# Side-chain recognition between a minibinder and a nucleotidyltransferase family protein

Target sequence: MTAANPYLALIRELRRKRVRFLLVGVFGINHYAPGPAFAFSTLDCDILVEPDLKNLFSALRILAAAGYSLETNGEPLGKPDLWLAERIIRNKASVGAIKDKAAQVDILTRVAGYSFAKLYAGRRLFRAAGMSVPVASLAQLLESKRICGRKKDLEFLRIYKARLGNVK

Starting binder sequence: SREEAERIVQEYIRRAEASKNFAEFERVQSEFWEEVARNPGITLELQGEFYKAFILIFFEKFF

Co-folded model of the target and the binder:
Amino acid sequence: MTAANPYLALIRELRRKRVRFLLVGVFGINHYAPGPAFAFSTLDCDILVEPDLKNLFSALRILAAAGYSLETNGEPLGKPDLWLAERIIRNKASVGAIKDKAAQVDILTRVAGYSFAKLYAGRRLFRAAGMSVPVASLAQLLESKRICGRKKDLEFLRIYKARLGNVK
Amino acid sequence: SREEAERIVQEYIRRAEASKNFAEFERVQSEFWEEVARNPGITLELQGEFYKAFILIFFEKFF
Repeated sequence: MTAANPYLALIRELRRKRVRFLLVGVFGINHYAPGPAFAFSTLDCDILVEPDLKNLFSALRILAAAGYSLETNGEPLGKPDLWLAERIIRNKASVGAIKDKAAQVDILTRVAGYSFAKLYAGRRLFRAAGMSVPVASLAQLLESKRICGRKKDLEFLRIYKARLGNVK
Repeated sequence: SREEAERIVQEYIRRAEASKNFAEFERVQSEFWEEVARNPGITLELQGEFYKAFILIFFEKFF
């Protein structure tokens, strides 16, 4: 996880603009890894944003200004506006963001089993490139995948458990 | 000392094993990371011991 983080510029801008967010998913879990042998390869950056209208709108504008193409449910989004942000919150939707080559970000408004406030209270700050990077609690990230129970979440948990059994 | 750091890590593992619910379990790891931040004797190797044990306990207790 330490060699390169292609999302540092995005994370810095989110912090600079005071967006309330947390890194979640596999990208979040990897921050807790005590060495490369414990980390998973992932191209995805999952970001949970507080589902507040101004906060989400700010996050979407930052992504667009950084050159990400936004989409939801496989449908391209245009330039973000407040009506779009409000609809995303109302529908509890996520927004995919893709930049040219391999940068892939998912903006989430919810995580199974936890409110943003609960996850934010339990967050851990990791130092990277001179800034504090907020990541949801490891235990809560794992529990959320168990609660969600989708095939891919359970598959991740199974692989994760097996991976740990093979690391010395 | 190395022995003291090992003892500390084993105590956090024991607390995780003894937790009675998820809230207690989660609190153990939160306190562990705070200990790591203030105790340079807890090396990456020892963090790995906690990390592996904690996650395997999660699967045993909650999955």

The target is a nucleotidyltransferase family protein from unclassified Elusimicrobiota, and its sequence may represent a single domain. The binder is a helical miniprotein of 63 residues. All structures and binding effects described here are computed, and none is measured.

The site on the target is mostly helical. One stretch runs from Ser137 to Arg146 and includes the nonpolar Leu138, Ala139 and Leu142. Another contributes Leu154, Leu157, Tyr160, Lys161 and Leu164, while Tyr32, Pro34, Phe38 and Arg124 complete the surface. The binder meets it with its second and third helices and its C-terminal residue.

Each mutant is built on, and compared with, the best design so far, called the template. The starting binder is the first template.

## 1. F22K

Phe22, in the binder's second helix, lies against target Ala139, Gln140 and Glu143. Binding-wise, the F22K variant is predicted to be severely impaired, and it is discarded.

The mutant cannot be placed on the target with confidence, so its contacts are unknown. Lysine might in principle pair with target Glu143, but a flexible, charged chain is probably a poor substitute for a flat ring.

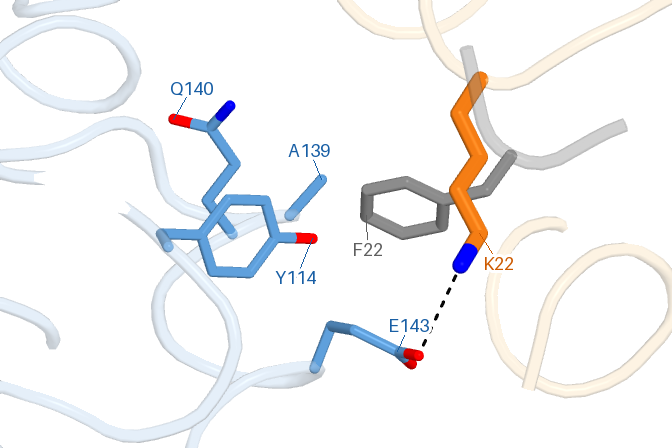
F22K beside target Tyr114, Ala139, Gln140 and Glu143, with the old side chain in gray, the new one in orange and the target's residues in blue. Dashes in these pictures mark polar contacts in a single prediction; some don't hold up in repeat predictions, and the text doesn't count them.

## 2. F58W

Phe58, in the binder's third helix, touches target Leu142, Glu143 and Arg146. One would expect the F58W variant, compared with the template, to bind the target more tightly. It becomes the new template.

Trp58 keeps these contacts, reaches target Leu157 and forms a hydrogen bond with target Glu143. The indole seems suited to this mixed surface, offering a broader face to the leucines and an NH donor that phenylalanine lacks.

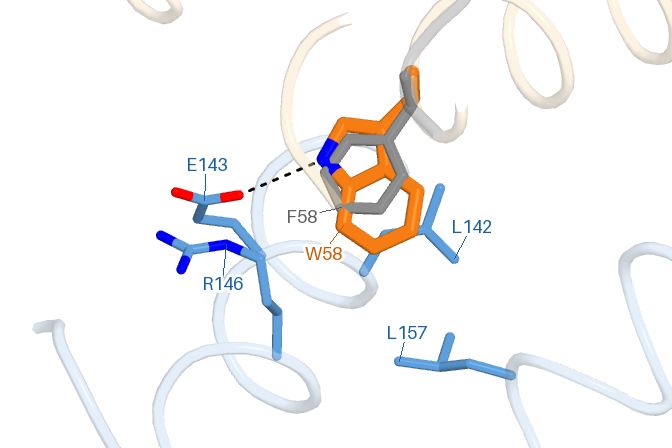
F58W among target Leu142, Glu143, Arg146 and Leu157.

## 3. F59I/F62H

In the binder's third helix, Phe59 rests on target Leu157 and Lys161, and the backbone of Phe62 is hydrogen-bonded to target Arg146. Once the F59I/F62H variant is considered, binding is expected to decrease relative to the template, which stays in place.

Ile59 retains target Lys161 but loses Leu157, and His62 only grazes Arg146. That arginine now bonds to the binder backbone at positions 58, 59 and 61, while binder Phe63 loses both it and target Leu154. The binder's C-terminal end appears to be reseated less favorably, though neither mutation can be singled out.

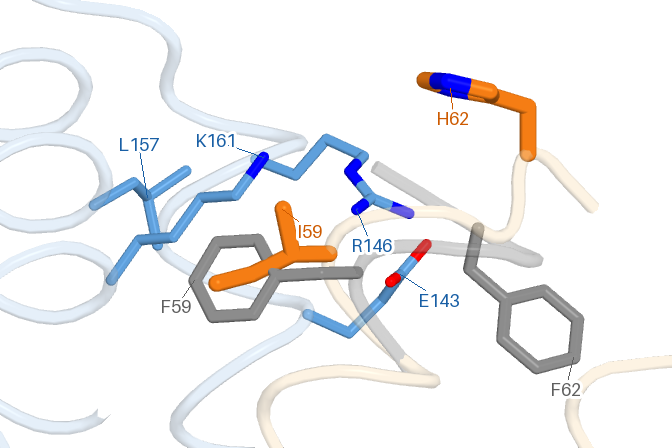
F59I/F62H with target Glu143, Arg146, Leu157 and Lys161.

## 4. E26R

Glu26, in the binder's second helix, hydrogen-bonds to target Ser137 and touches Ala139. What is modeled in this case is E26R, and it appears to impair binding. The template keeps Glu26.

Arg26 lies along target Ala139 and Gln140 without bonding to Ser137, and binder Gln29 also loses its bond to that serine. Replacing an acceptor with a long, positive donor probably disturbs this small polar network.

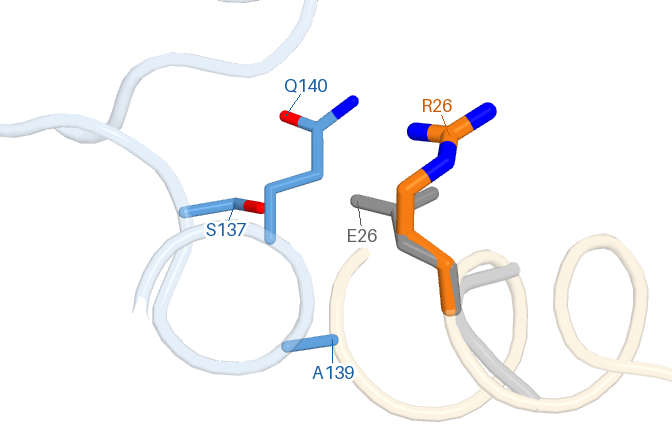
E26R near target Ser137, Ala139 and Gln140.

## 5. F59M

Binder Phe59 covers target Leu157 and Lys161. After F59M, the binder is predicted to show a loss in affinity relative to the template, so the mutation is dropped.

Met59 touches the same residues. Elsewhere, binder Glu26 switches its hydrogen bond from target Ser137 to Gln140, and binder Phe22 and Ile55 lose target Gln140 and Leu138, respectively. A rigid ring may cover the leucine and the lysine's hydrocarbon stem better than a flexible chain does.

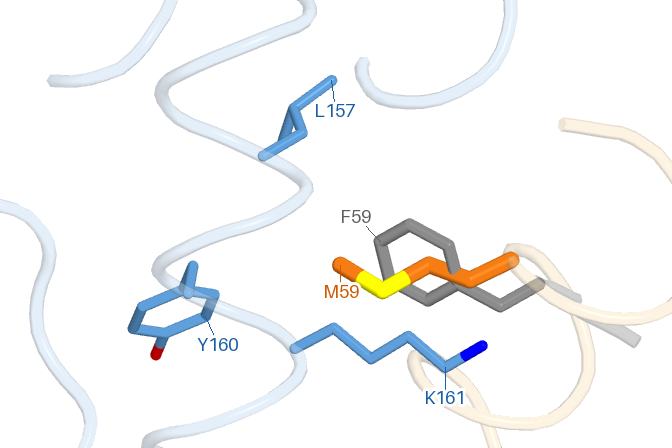
F59M against target Leu157, Tyr160 and Lys161.

## 6. Q29N/F59Y

Gln29, in the binder's second helix, touches target Leu138 and hydrogen-bonds to Ser137 and the backbone of Leu138 and Ala139. Binder Phe59 sits on target Leu157 and Lys161. Q29N/F59Y likely makes the binder a much looser one than the template, and the pair is not retained.

Tyr59 preserves the ring's contacts and adds hydrogen bonds to the backbone of both target residues. Asn29, a methylene shorter than glutamine, hardly reaches its former partners. Its lost hydrogen bonds are the more plausible cause, although this mutant alone cannot separate the mutations.

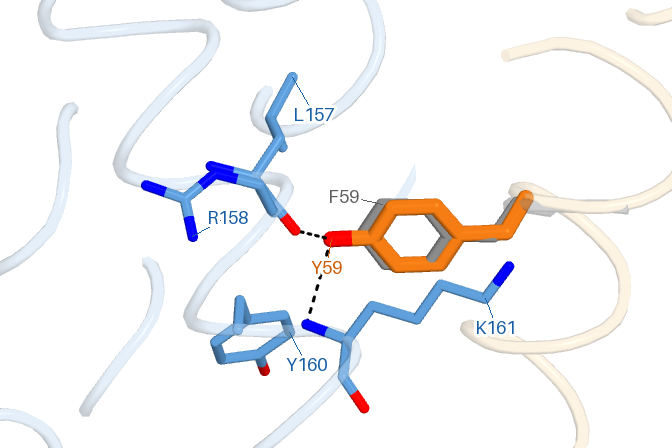
The F59Y mutation with target Leu157, Arg158, Tyr160 and Lys161.

## 7. F22N

The ring of binder Phe22 spans target Ala139, Gln140 and Glu143. Binding-wise, the F22N variant is computed to be impaired, and the template is unchanged.

Asn22 reaches only target Glu143. Taken with the lysine mutant, this suggests that the position needs a broad side chain that also covers target Ala139.

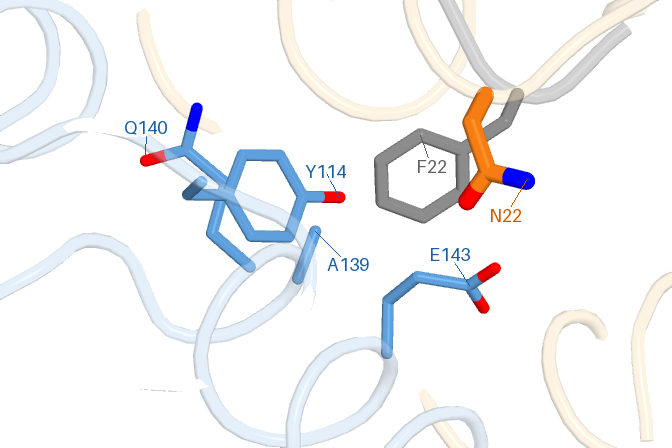
F22N beside target Tyr114, Ala139, Gln140 and Glu143.

## 8. L44W

Leu44, early in the binder's third helix, makes only glancing contact with target Pro34. One would expect the L44W variant to bind the target more weakly than the template does. It is set aside.

Trp44 settles against the proline, and binder Glu26 gains a hydrogen bond to target Gln140. These contacts do not explain the result, and they show that added contact need not improve predicted binding.

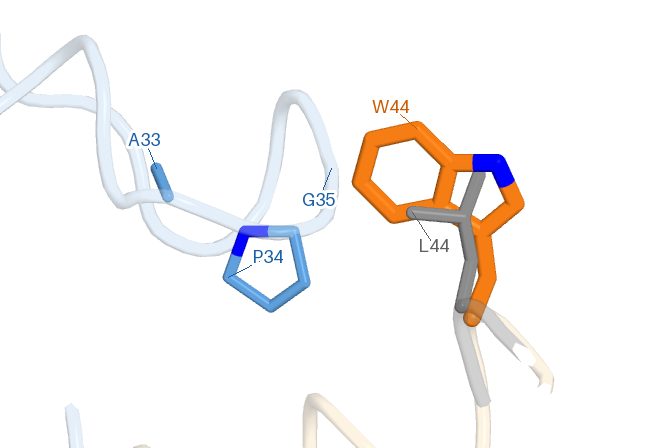
L44W next to target Ala33, Pro34 and Gly35.

## 9. F62M

Binder Phe62 engages target Arg146 through a backbone hydrogen bond. With the F62M variant, binding is expected to decrease relative to the template, so Phe62 remains.

Met62 merely brushes target Glu143 and Arg146. The bond to the arginine is gone, although binder Lys52 gains one to the backbone of target Leu164. Methionine has the same backbone atoms as phenylalanine, so the effect is presumably indirect, through the seating of the helix end.

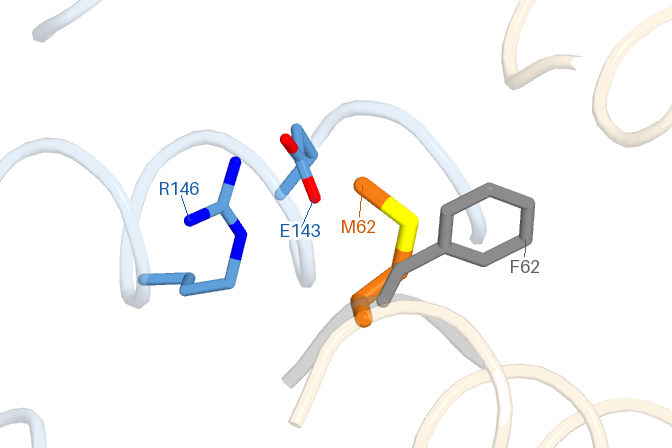
F62M near target Glu143 and Arg146.

## 10. A23E/I55V

Ala23, in the binder's second helix, has no lasting contact with the target. Ile55, in the third, nestles among target Leu138, Leu142, Tyr160 and Leu164. Modeled here is A23E/I55V, and it appears to enhance binding. Both mutations enter the template.

Glu23 also stays clear of the target, and Val55 keeps all but Leu138. Binder Tyr51 and Phe59 gain nonpolar contact with target Tyr160, while binder Glu26 trades target Ser137 for Gln140 as its hydrogen-bond partner. The smaller valine may let its neighbors settle closer, but an indirect contribution from Glu23 cannot be excluded.

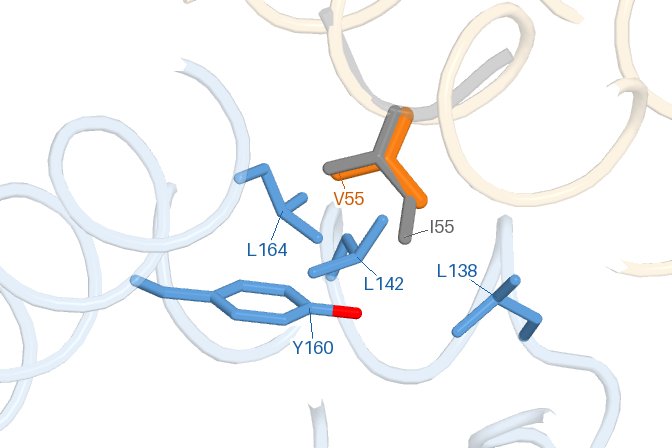
The I55V mutation among target Leu138, Leu142, Tyr160 and Leu164.

## 11. Y51F/L56A

Tyr51, in the binder's third helix, contacts target Tyr32, Ala33, Pro34, Phe38, Leu138, Tyr160 and Leu164, and hydrogen-bonds to Tyr160. Binder Leu56 touches target Leu164. After Y51F/L56A, the binder is predicted to lose affinity relative to the template, and neither mutation is kept.

Phe51, lacking the hydroxyl, loses the hydrogen bond and its contact with target Tyr160 and Leu164. Ala56 falls short of the target, and binder Lys52 loses its bond to the backbone of target Val167. Both mutations withdraw from the same target helix, and either could account for the decline.

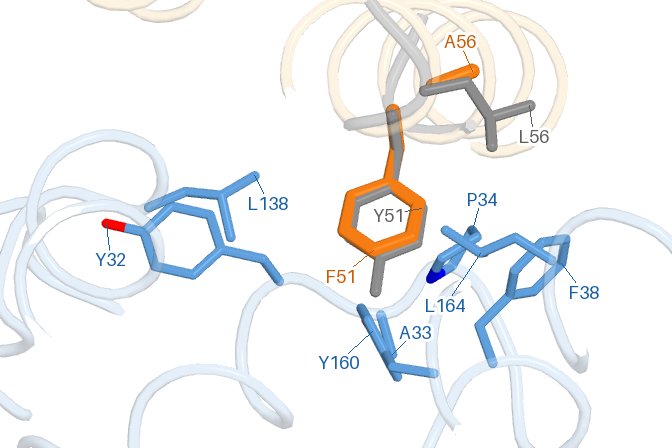
Y51F/L56A with target Tyr32, Ala33, Pro34, Phe38, Leu138, Tyr160 and Leu164.

## 12. W33D/L56D

Trp33, in the binder's second helix, leans on target Tyr32 and Arg124, while binder Leu56 meets target Leu164. W33D/L56D likely makes the binder looser than the template, which is retained.

Asp33 forms a salt bridge with target Arg124, which also gains hydrogen bonds from binder Gln47 and Tyr51. However, contact with target Tyr32 disappears at position 33, and Asp56 scarcely meets Leu164. The new polar interactions apparently do not repay the loss of nonpolar surface, though each mutation's share is unknown.

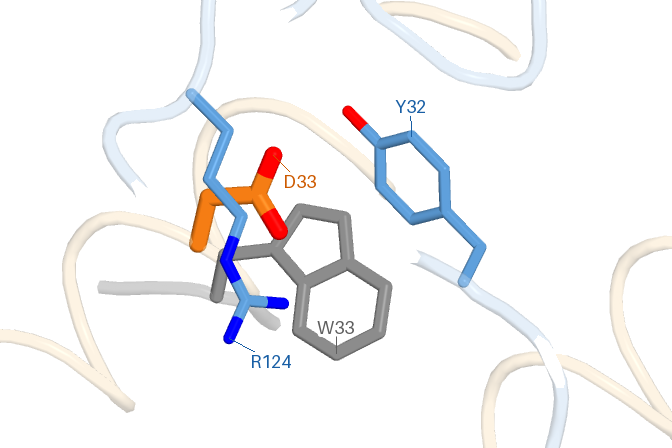
The W33D mutation beside target Tyr32 and Arg124.

## 13. W58M/F62R

Binder Trp58 contacts target Leu142, Glu143, Arg146 and Leu157 and hydrogen-bonds to Glu143. The backbone of binder Phe62 bonds to target Arg146. Binding-wise, the W58M/F62R variant is predicted to be greatly impaired, and it is discarded.

Met58 touches target Ala139, Leu142 and Glu143, giving up Arg146, Leu157 and the hydrogen bond. Arg62 finds no stable partner, and the binder's second helix also loses contacts. Removing the indole and placing a positive charge near target Arg146 may both contribute.

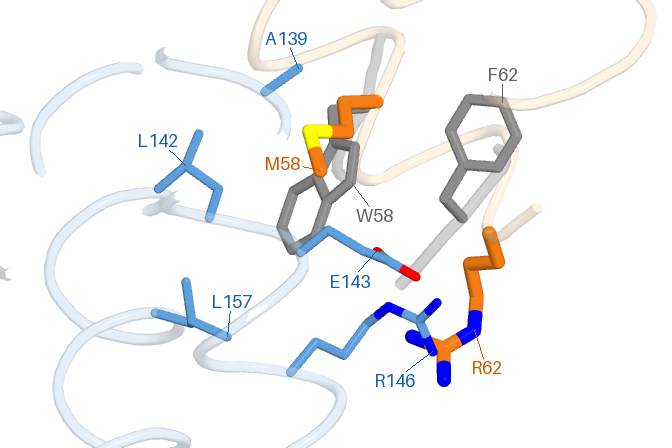
W58M/F62R with target Ala139, Leu142, Glu143, Arg146 and Leu157.

## 14. F59Y

In the current template, binder Phe59 lies across target Leu157, Tyr160 and Lys161. One would expect the F59Y variant to bind the target about as tightly as the template does. The template keeps Phe59.

Tyr59 holds the same contacts and adds hydrogen bonds to the backbone of target Leu157 and Lys161. These may only offset the cost of taking the hydroxyl out of water, leaving the ring as the useful part. The result also points to Q29N as the main liability in mutant 6, although the template has since changed.

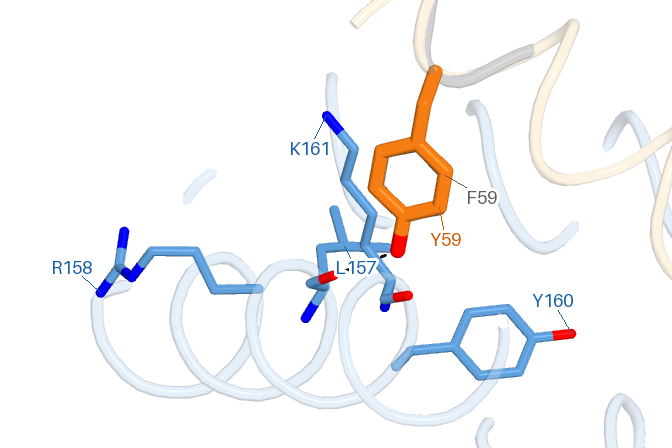
F59Y against target Leu157, Arg158, Tyr160 and Lys161.

## 15. Q29E

Binder Gln29 touches target Leu138 and hydrogen-bonds to Ser137 and the backbone of Leu138 and Ala139. Once the Q29E variant is considered, binding is expected to increase relative to the template. Glu29 is carried forward.

Glu29 keeps the backbone bonds and rests against target Ser137 without bonding to it. Binder Val55 gains target Leu138, while binder Phe22 and Glu26 give up some contact around target Gln140. Target Leu138 and Ala139 begin a helix, where backbone NH groups lack partners within the helix. A carboxylate with glutamine's reach probably caps them better than a neutral amide.

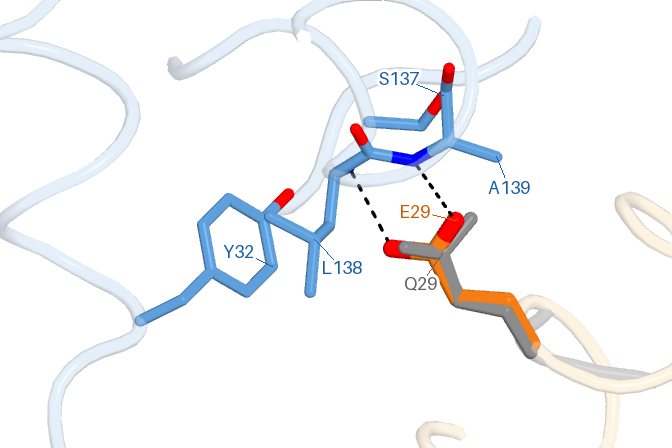
Q29E with target Tyr32, Ser137, Leu138 and Ala139.

## 16. F22H/F62D

Binder Phe22 now touches target Ala139 and Glu143, and the backbone of binder Phe62 bonds to target Arg146. What is modeled in this case is F22H/F62D, and it appears to leave binding essentially unaffected. The template stands.

His22 preserves the phenylalanine's contacts, consistent with a preference for a flat ring. Asp62 forms a salt bridge with target Arg146, and binder Glu26 gains a hydrogen bond to target Tyr114. Against this, binder Phe63 loses target Arg146 and Leu154, and binder Leu56 loses target Leu164. Gains and losses may cancel, so neither mutation is shown to be neutral alone.

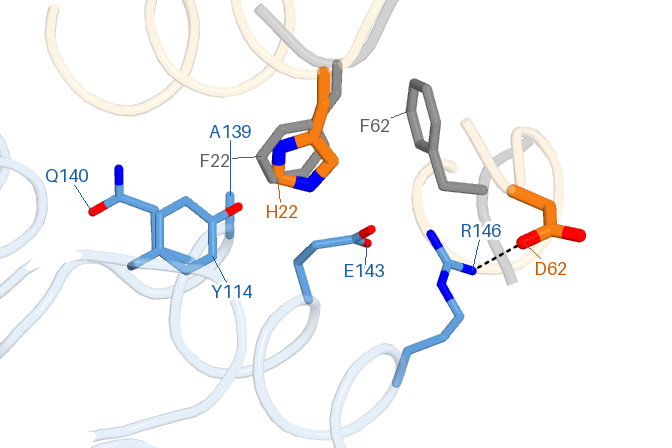
F22H/F62D with target Tyr114, Ala139, Gln140, Glu143 and Arg146.

## 17. E29R

Binder Glu29 lies against target Ser137 and Leu138 and hydrogen-bonds to the backbone of Leu138 and Ala139. After E29R, the binder is predicted to show a large loss in affinity relative to the template, which keeps Glu29.

Arg29 bonds instead to target Ser137 and the backbone of Gly122, abandoning Leu138 and Ala139. Its guanidinium cannot accept hydrogen bonds from backbone NH groups, and its charge probably suits the start of a helix poorly.

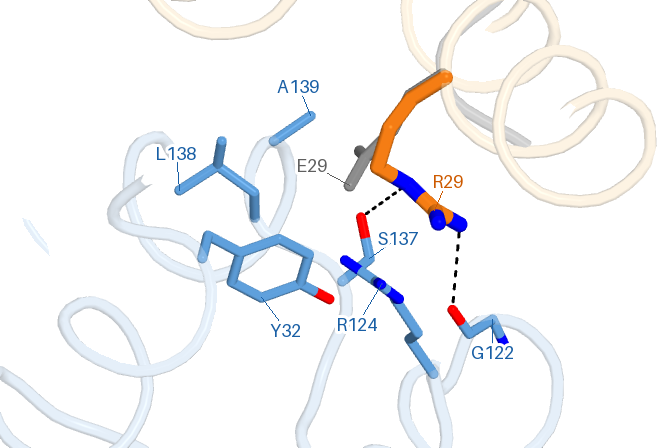
E29R with target Tyr32, Gly122, Arg124, Ser137, Leu138 and Ala139.

## What the target asks of a binder

The best design is mutant 15, which differs from the starting binder by A23E/Q29E/I55V/F58W. It is predicted to bind far better than the start, and its interface is modeled with confidence.

Final binder sequence: SREEAERIVQEYIRRAEASKNFEEFERVESEFWEEVARNPGITLELQGEFYKAFVLIWFEKFF

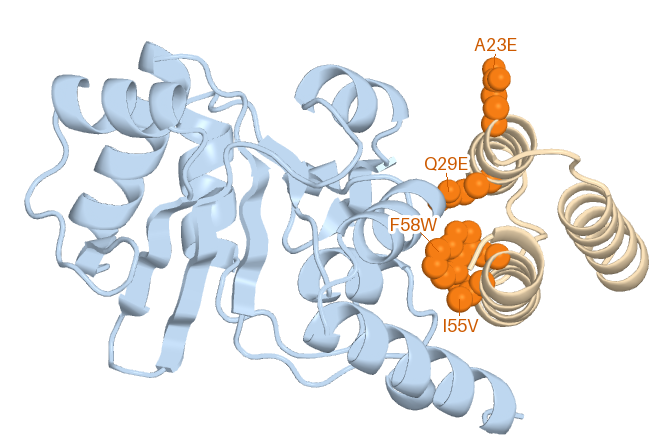
The final complex, with the target in pale blue, the binder in pale orange and the side chains that differ from the start as orange spheres.

In the binder's second helix, the predictions favor a flat ring at position 22 over target Ala139, and glutamate over arginine at 26. Position 29 does best with an acceptor long enough to reach the backbone of target Leu138 and Ala139, preferably glutamate.

In the third helix, they favor tryptophan at 58, linking target Leu142, Glu143 and Leu157, and phenylalanine or tyrosine at 59. The end of this helix should stay engaged with target Arg146, as it does with binder Phe62 and Phe63. Evidence from paired mutations alone supports a compact valine at 55 and the retention of binder Trp33, Tyr51 and Leu56.

The predictions argue against positive charge at binder positions 22, 26 and 29, asparagine at 22 and probably 29, methionine at 59 or 62, and tryptophan at 44. They also give little reward for new hydrogen bonds or salt bridges that come at the expense of nonpolar contact.